# Nanobody variants against a bacterial DUF4160 protein

The target was a bacterial protein containing a DUF4160 domain, and the sequence used may represent only that domain. The site lay toward its C-terminal end, where strand residues led through a loop into a helical stretch.

Target sequence: MKATLRYFSKNRIQGRYVVELSIHEVAESRKYPDGIKYGLICRDLGTGDYVLMDNHHPKGPHVHVNDTEFTYDYVSDDQLIEDFKMLVLKELGLKL

The binder was a nanobody (VHH) of 123 residues, starting from this sequence: EVQLVESGGGLVKPGGSLRLSCAASGRTSDFYVMAWFRQAPGKEREFVSAIYLDGRTQYADSVKGRFTISRDNAKNSLYLQMNSLRAEDTAVYYCAATNNLPRRYRPESYDYWGQGTLVTVSS

Predicted starting complex, target first:
């Protein structure tokens, strides 16, 4: 089964931040039990700091805030995006 | 070194109100999520309400419209206003917090816990 795009955005903000959001619908499987594949990143090119959320194998759903990592439980696309925005604001100081 | 201490529990009649508080102490940063859980005798600990650092809130269906969660980040404090209390609200209420994003309503997603405060709703 091929991935179907649900959402994609790539922006450079204030000449400093690179933000890329990607959400695809995929067949439900052991690798993707929620039927989605996503990658959300914001990188501050000035400091090298970043926030990353993705669920790619082999790690599965996880969050990086620089060197800190924790797992993530997907509920909906809206909550995924809101959680990402909260982390970016808290950790990078950028309001999306 | 983080400690969470609940207060405000007590005995109240059905239809009454209580306000629970949770004070965080130690070297705390702003928690991504703070939450209330409760445990009635003979039951598993269950989710009551959560509040995110950005102000988003979640409520268990059984308490929606009756309970209001809030936080004061300047005081490192979490609150639960409980109105229209019912006998089934009787439980030990626990404050919880994490710098992770929780796995839905699961207690195992929270890193810090208080020791609990008893709420009894009885005639």
């Amino acid at each position: 089964m091929k991935a179907t795009l649900r959402y994609f955005s790539k922006n450079r903000i204030q000449g400093r931040y690179v933000v890329e959001l990607s959400i695809h619908e995929v067949a439900e499987s052991r690798k993707y039990p929620d039927g989605i594949k996503y990658g959300l990143i914001c990188r501050d090119l000035g400091t090298g700091d970043y926030v990353l959320m993705d669920n790619h194998h082999p790690k599965g759903p996880h969050v990086h805030v620089n060197d800190t990592e924790f797992t993530y439980d997907y509920v909906s696309d809206d909550q995924l995006i809101e959680d990402f925005k909260m982390l970016v604001l808290k950790e990078l100081g950028l309001k999306l | 070194e983080v400690q969470l201490v609940e207060s405000g529990g007590g005995l109240v009649k059905p239809g009454g109100s209580l306000r629970l508080s949770c004070a965080a102490s130690g070297r705390t940063s702003d928690f991504y999520v703070m939450a209330w859980f409760r445990q009635a005798p003979g039951k598993e600990r269950e989710f009551v309400s959560a509040i995110y650092l950005d102000g988003r809130t979640q409520y268990a269906d059984s308490v929606k419209g009756r309970f209001t969660i809030s936080r004061d980040n300047a005081k490192n404090s979490l609150y639960l206003q409980m109105n229209s209390l019912r006998a089934e609200d009787t439980a030990v209420y626990y404050c919880a917090a994490t710098n992770n994003l929780p796995r839905r309503y699961r207690p195992e997603s929270y890193d810090y816990w208080g020791q609990g405060t008893l709420v009894t709703v009885s005639s």

The site comprised target residues V65, F70 and T71 in strands, Y72 to V75 in the loop, and the helical residues Q79, E82, D83, M86, L87, K90 and E91. Numbering is sequential along each chain and follows no antibody scheme. All structures and binding effects described here were computed, not measured. Each trial edited the running best, initially the starting design, and was compared with it.

## The binder's CDR loops

Trial 1 combined D to I at position 54, in CDR2, with N to V at position 99, in CDR3. The starting design could not be placed reliably on the target, so none of its residues had known contacts. For this pair, the predicted binding verdict was unfavorable. The variant could not be placed either, and the effects of the two edits could not be separated.

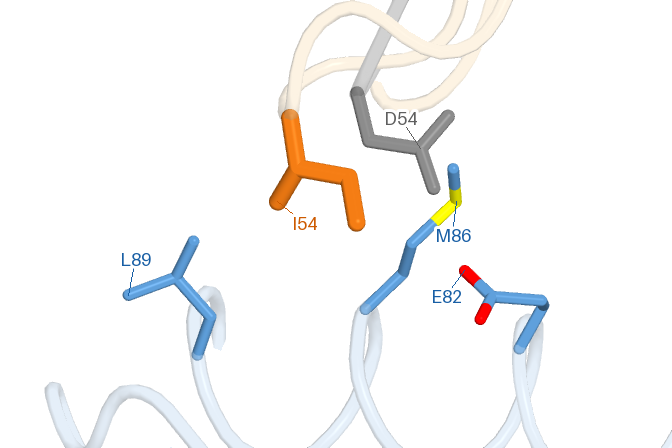
D to I at position 54 is shown with target E82, M86 and L89, with the old side chain gray, the new one orange and target residues blue. In every panel, a dashed line is a polar contact in that particular model; some don't hold up in repeat predictions, and the text doesn't count them.

Trial 2 made the edit R to H at position 56, in CDR2. Carrying histidine, the binder was predicted to bind worse than the running best. Its placement stayed uncertain, so a need for arginine's length or charge was only a possibility.

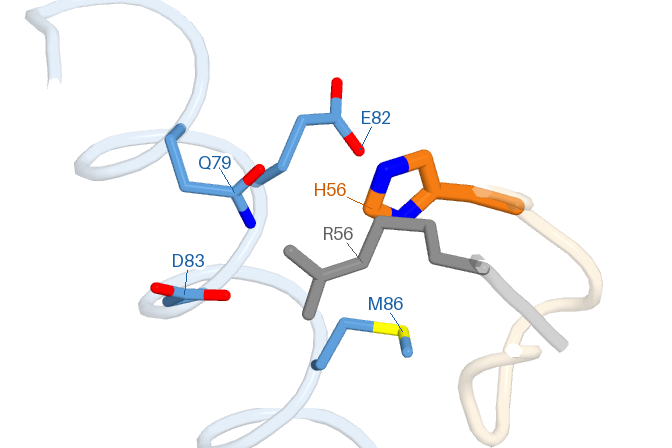
R to H at position 56 is shown with target Q79, E82, D83 and M86.

Trial 3 introduced D to W at position 54, exchanging a small acid for a bulky aromatic. Given this edit, the binder was expected to bind the target worse. No dependable arrangement of the complex emerged to explain why.

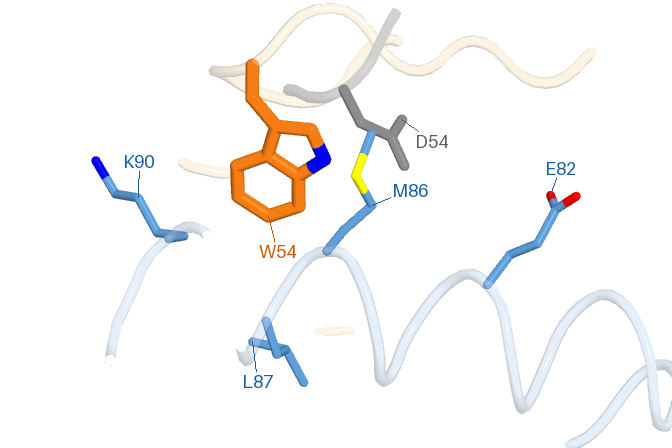
D to W at position 54 is shown with target E82, M86, L87 and K90.

In trial 4, D to S at position 30 removed a negative charge from CDR1. The edit was evaluated for its effect on binding, and the computed call was unfavorable. The charge may have been useful, although no contacts could be assigned.

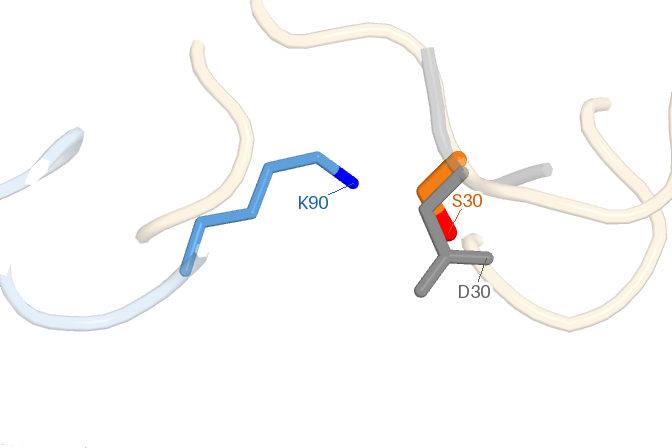
D to S at position 30 is shown with target K90.

Trial 5 shortened a polar CDR2 side chain through Q to T at position 58. The variant was classed as destabilizing for predicted binding. Its position on the target was unresolved, leaving the cause open.

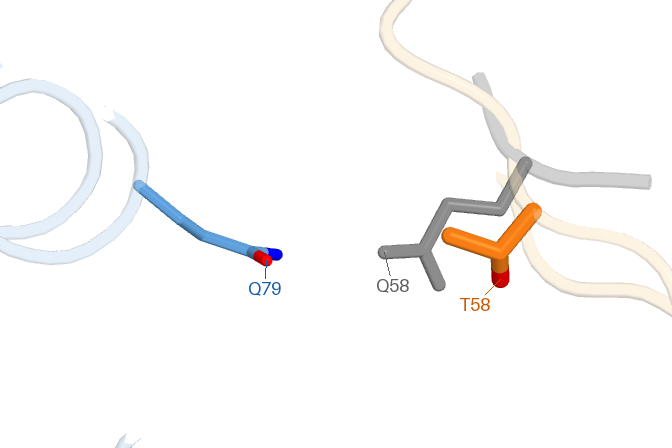
Q to T at position 58 is shown with target Q79.

Trial 6 paired R to A at position 56 with N to S at position 99, making both side chains smaller. Taking the edits together, the modelled binding verdict was unfavorable. There were again no reliable contacts to interpret, and the starting design remained the running best.

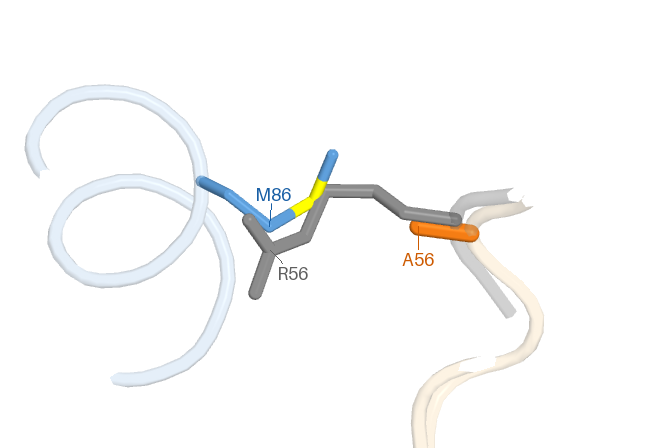
R to A at position 56 is shown with target M86, with the old binder laid onto the new pose.

Trial 7 made the edit P to R at position 102, in CDR3, where the proline had no known partner. With arginine, the binder was predicted to bind far better than the running best, and the edit was carried forward. The complex now had a credible arrangement, with R102 resting against target T71. Proline restricts the backbone and lacks an amide hydrogen, so its removal may have let CDR3 fit along the target strand.

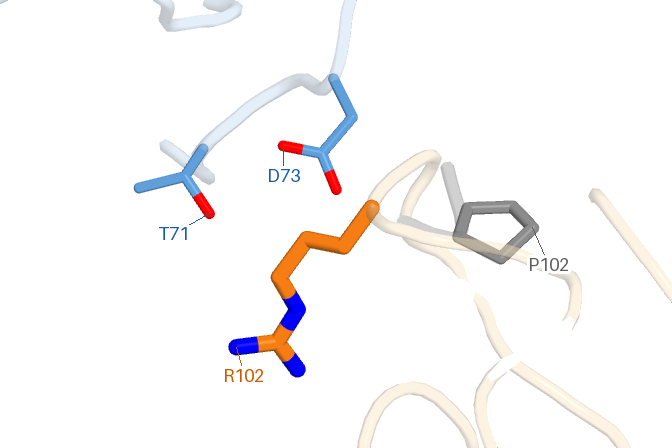
P to R at position 102 is shown with target T71 and D73.

## The target's helical face and neighboring F70

Trial 8 introduced Q to S at position 58, where the glutamine had only grazed target Q79. Given serine, the binder was expected to bind worse. S58 made no lasting contact, and binder R104 lost its hydrogen bond to the backbone of target D73. Since threonine had also been unfavorable, the longer glutamine may have supported the interface indirectly.

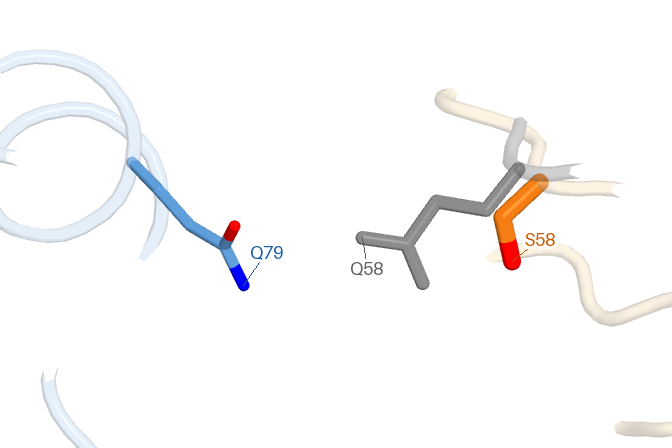
Q to S at position 58 is shown with target Q79.

Trial 9 combined Y to F at position 32, in CDR1, with L to F at position 53, in CDR2. Y32 had packed against target F70, M86 and L87 and hydrogen-bonded to E91, while L53 had lain against target M86 and K90. The pair was evaluated for binding, and the computed call was strongly unfavorable. The binder could no longer be placed with confidence. Loss of the tyrosine hydroxyl, crowding by the ring at position 53, or both could have been responsible.

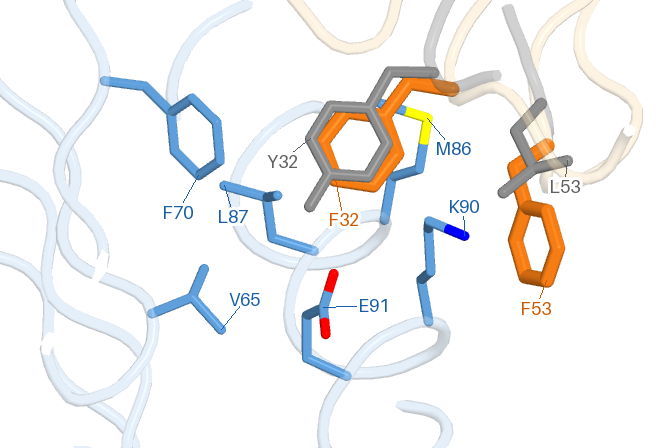
Y to F at position 32 and L to F at position 53 are shown with target F70, M86, L87, K90 and E91.

Trial 10 tested N to V at position 99, where the asparagine had made marginal contact with target F70. The variant was predicted to be destabilizing for binding. Valine touched F70 just as lightly, so the contacts did not explain the result.

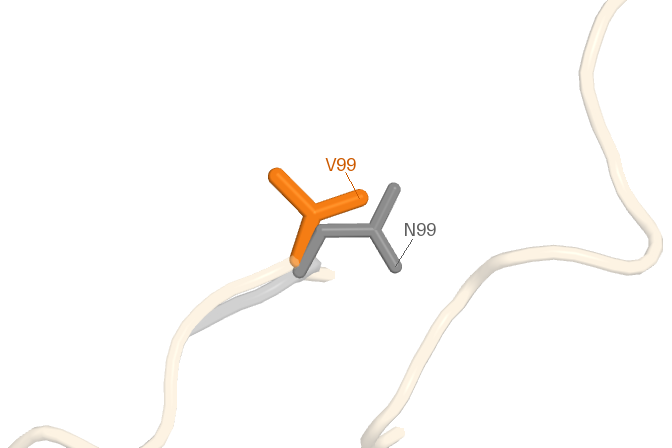
N to V at position 99 is shown, with no target residue close enough to be drawn.

Trial 11 joined Y to L at position 32 with D to L at position 54. Y32 had contacted target F70, M86, L87 and E91, and D54 had rested on target M86, close to the like charge of E82. For these edits, the predicted binding verdict was strongly unfavorable. The complex lost its defined arrangement. Any relief of charge repulsion was apparently outweighed, though this trial alone could not apportion the loss.

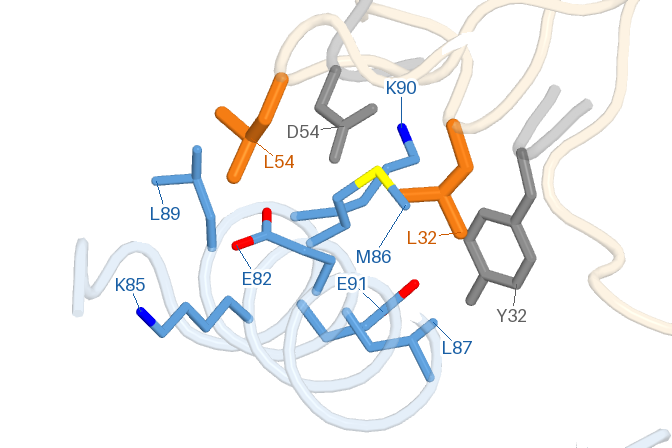
Y to L at position 32 and D to L at position 54 are shown with target E82, M86, L87, K90 and E91.

Trial 12 made the edit L to N at position 101, in CDR3. The leucine had nestled among target F70, Y72, D83, M86 and L87. Carrying asparagine, the binder was predicted to bind far worse than the running best. No reliable placement remained, plausibly because a polar amide is costly to bury among mostly hydrophobic side chains.

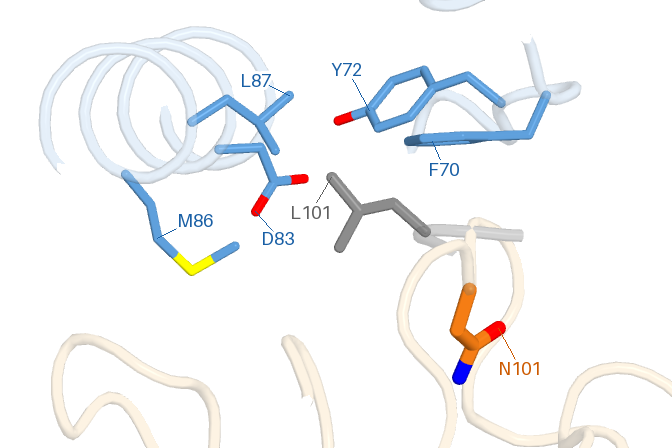
L to N at position 101 is shown with target F70, Y72, D83, M86 and L87, with the variant laid onto the earlier design's pose.

Trial 13 tested D to I at position 54 alone, replacing the acid that sat against target M86 and near E82. Given isoleucine, the binder was expected to bind far worse. Its position on the target became uncertain. Every variant with a hydrophobic residue here had fared poorly, suggesting that aspartate helped shape or solvate the CDR2 loop despite the nearby negative charge.

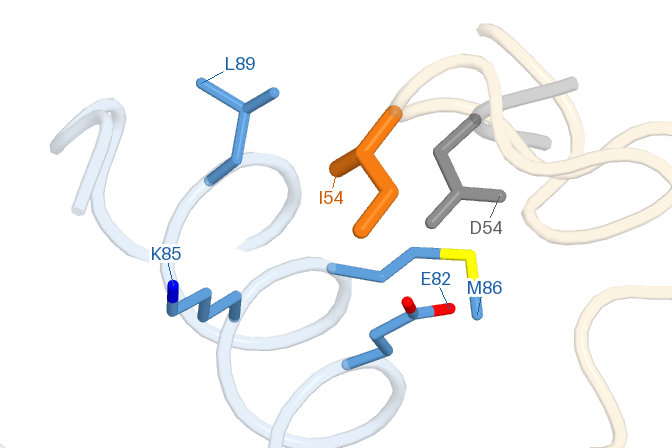
D to I at position 54 is shown with target E82, K85, M86 and L89.

Trial 14 isolated Y to L at position 32, removing the ring that met target F70, M86 and L87 and the hydrogen bond to E91. When the edit was evaluated for binding, the computed call was unfavorable. L32 reached only target L87 and K90. Binder D30 also traded its packing and salt bridge with K90 for a hydrogen bond from its own backbone. Leucine probably could not span the surface that tyrosine had covered.

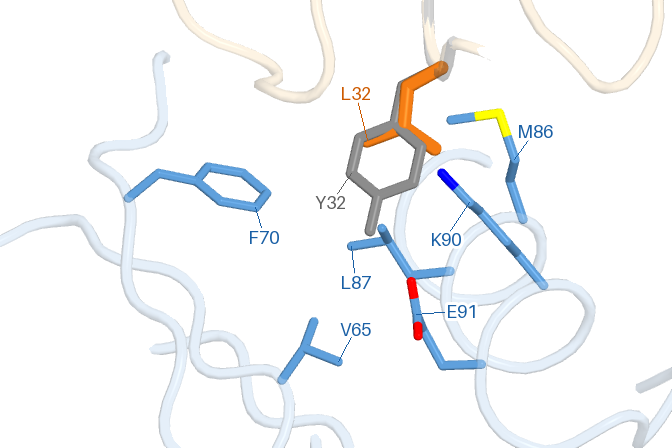
Y to L at position 32 is shown with target V65, F70, M86, L87, K90 and E91.

## The target's strand, loop and adjoining helix

Trial 15 introduced R to H at position 102, where the arginine had leaned on target T71. The variant was classed as stabilizing for predicted binding and became the running best. H102 kept the contact with T71, while binder R103 lost its packing against target D73. These contacts did not explain the gain, although a compact ring may have suited the strand better than a long, flexible side chain.

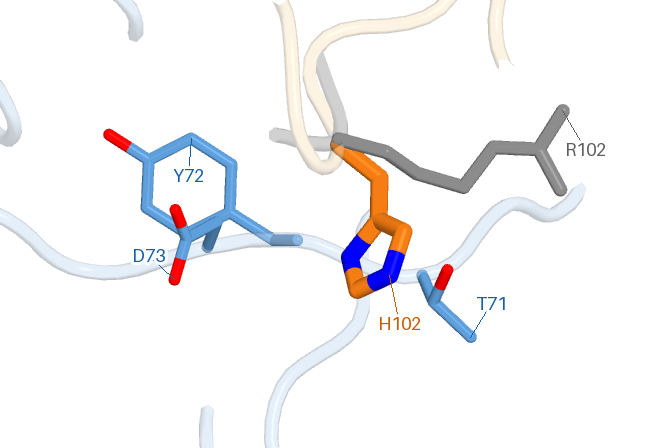
R to H at position 102 is shown with target T71, Y72 and D73.

Trial 16 applied Y to L at position 32 to the design carrying H102, in which Y32 still contacted target F70, M86, L87 and E91. In this setting, the modelled binding verdict was unfavorable. Leucine retained only the contact with L87, supporting the inference that this position needed tyrosine's breadth, its hydroxyl, or both.

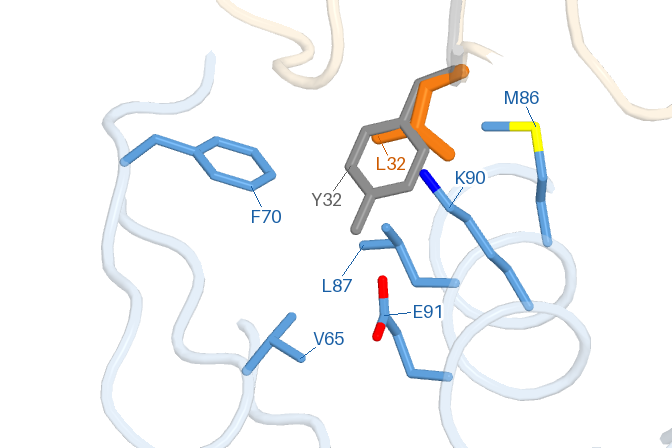
Y to L at position 32 is shown among target V65, F70, M86, L87, K90 and E91.

Trial 17 combined D to S at position 30 with Y to L at position 32. D30 had lain against target K90, and Y32 had the contacts just described. Carrying both edits, the binder was predicted to bind far worse than the running best. S30 only brushed K90, while L32 met target M86, L87 and K90 but neither F70 nor E91. The loss exceeded that from leucine alone, suggesting an added cost for removing the acid beside the target's lysine.

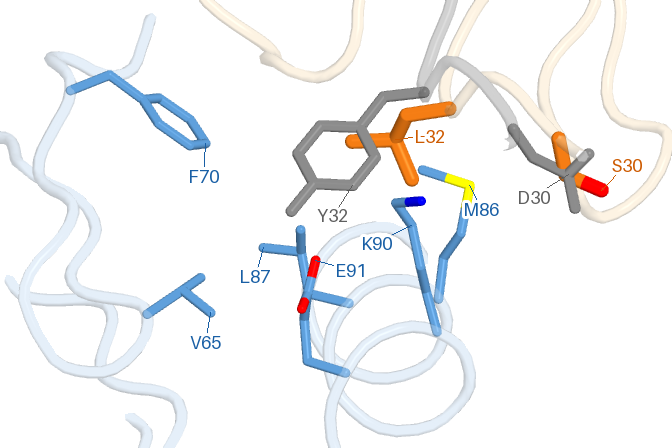
D to S at position 30 and Y to L at position 32 are shown with target F70, M86, L87, K90 and E91.

Trial 18 paired R to Y at position 103 with R to P at position 104, both in CDR3. R103 had scarcely reached target D73, whereas R104 had hydrogen-bonded to the D73 backbone and formed a salt bridge with target D83. Given these edits, the binder was expected to bind better, and both were carried forward.

Y103 lay against target D73 and V75 and used its own backbone to hydrogen-bond to D73, while P104 had no persistent target contact. Binder H102 exchanged its packing against T71 for a hydrogen bond to that residue's backbone, and binder L101 lost contact with target M86. Backbone hydrogen bonds, aromatic packing and a stiffer loop may together have outweighed the lost salt bridge, but neither edit was tested alone.

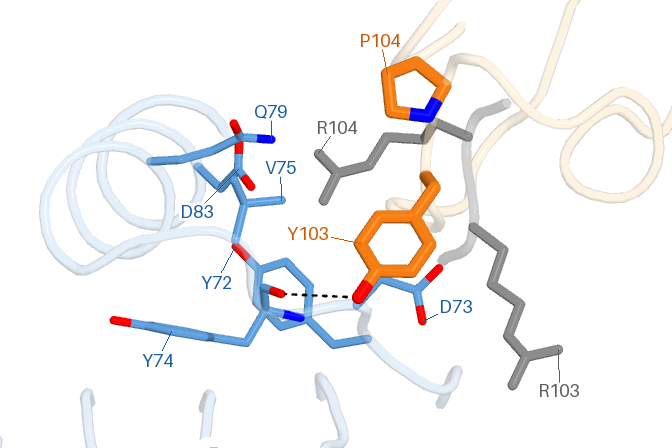
R to Y at position 103 and R to P at position 104 are shown with target Y72, D73, Y74, V75, Q79 and D83.

Trial 19 made the edit L to I at position 101, where the leucine had packed among target F70, Y72, D83 and L87. The edit was evaluated for its effect on binding, and the computed call was strongly unfavorable. The variant could not be placed reliably. Isoleucine matches leucine in size but branches closer to the backbone, so this position probably depended on shape as well as hydrophobicity.

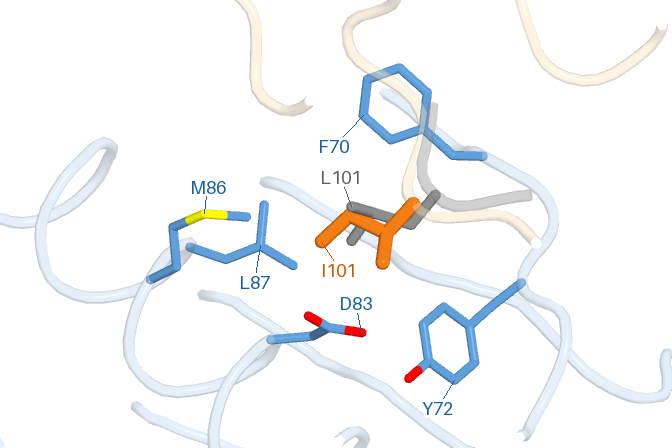
L to I at position 101 is shown with target F70, Y72, D83, M86 and L87.

## The whole interface

The overall best design came from trial 18 and had this sequence: EVQLVESGGGLVKPGGSLRLSCAASGRTSDFYVMAWFRQAPGKEREFVSAIYLDGRTQYADSVKGRFTISRDNAKNSLYLQMNSLRAEDTAVYYCAATNNLHYPYRPESYDYWGQGTLVTVSS

It differed from the start by P to H at position 102, R to Y at position 103 and R to P at position 104. It was predicted to bind far better than the starting design, and its interface was modelled with moderate confidence.

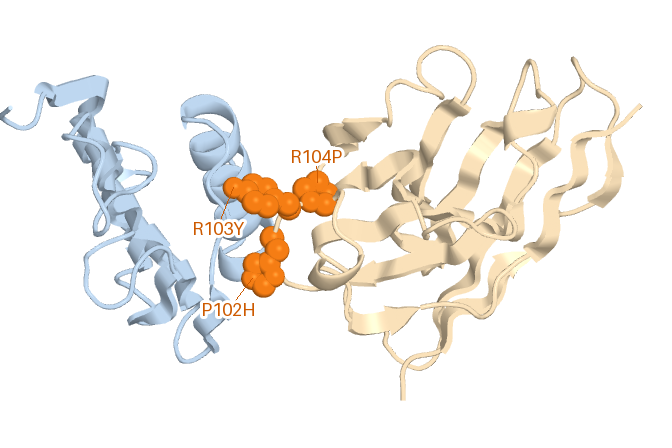
The final complex is shown with the target pale blue, the binder pale orange and the side chains that differ from the start as orange spheres.

The predictions favored a binder that covered the target's hydrophobic patch around F70, M86 and L87, using leucine at position 101 and a tyrosine at position 32 that also hydrogen-bonded to target E91. Along the target's strand and loop, they favored histidine at position 102, hydrogen-bonded to T71, followed by tyrosine and proline as a pair, with the tyrosine against D73 and V75.

On the helix, the preferred design kept an acid at position 30 for a salt bridge with target K90, and arginine at position 56 for one with target D83. Binder L53 and D54 lay against target M86. Binder Y52 contacted target Q79 and M86, and binder N100 met target F70, but neither was varied.

The predictions argued against proline at position 102, asparagine or isoleucine at 101, leucine at 32, serine at 30 and histidine at 56. They also disfavored hydrophobic replacements for D54, shorter side chains at 58 and valine at 99, even though the original residues looked electrostatically mismatched or only lightly engaged with the target.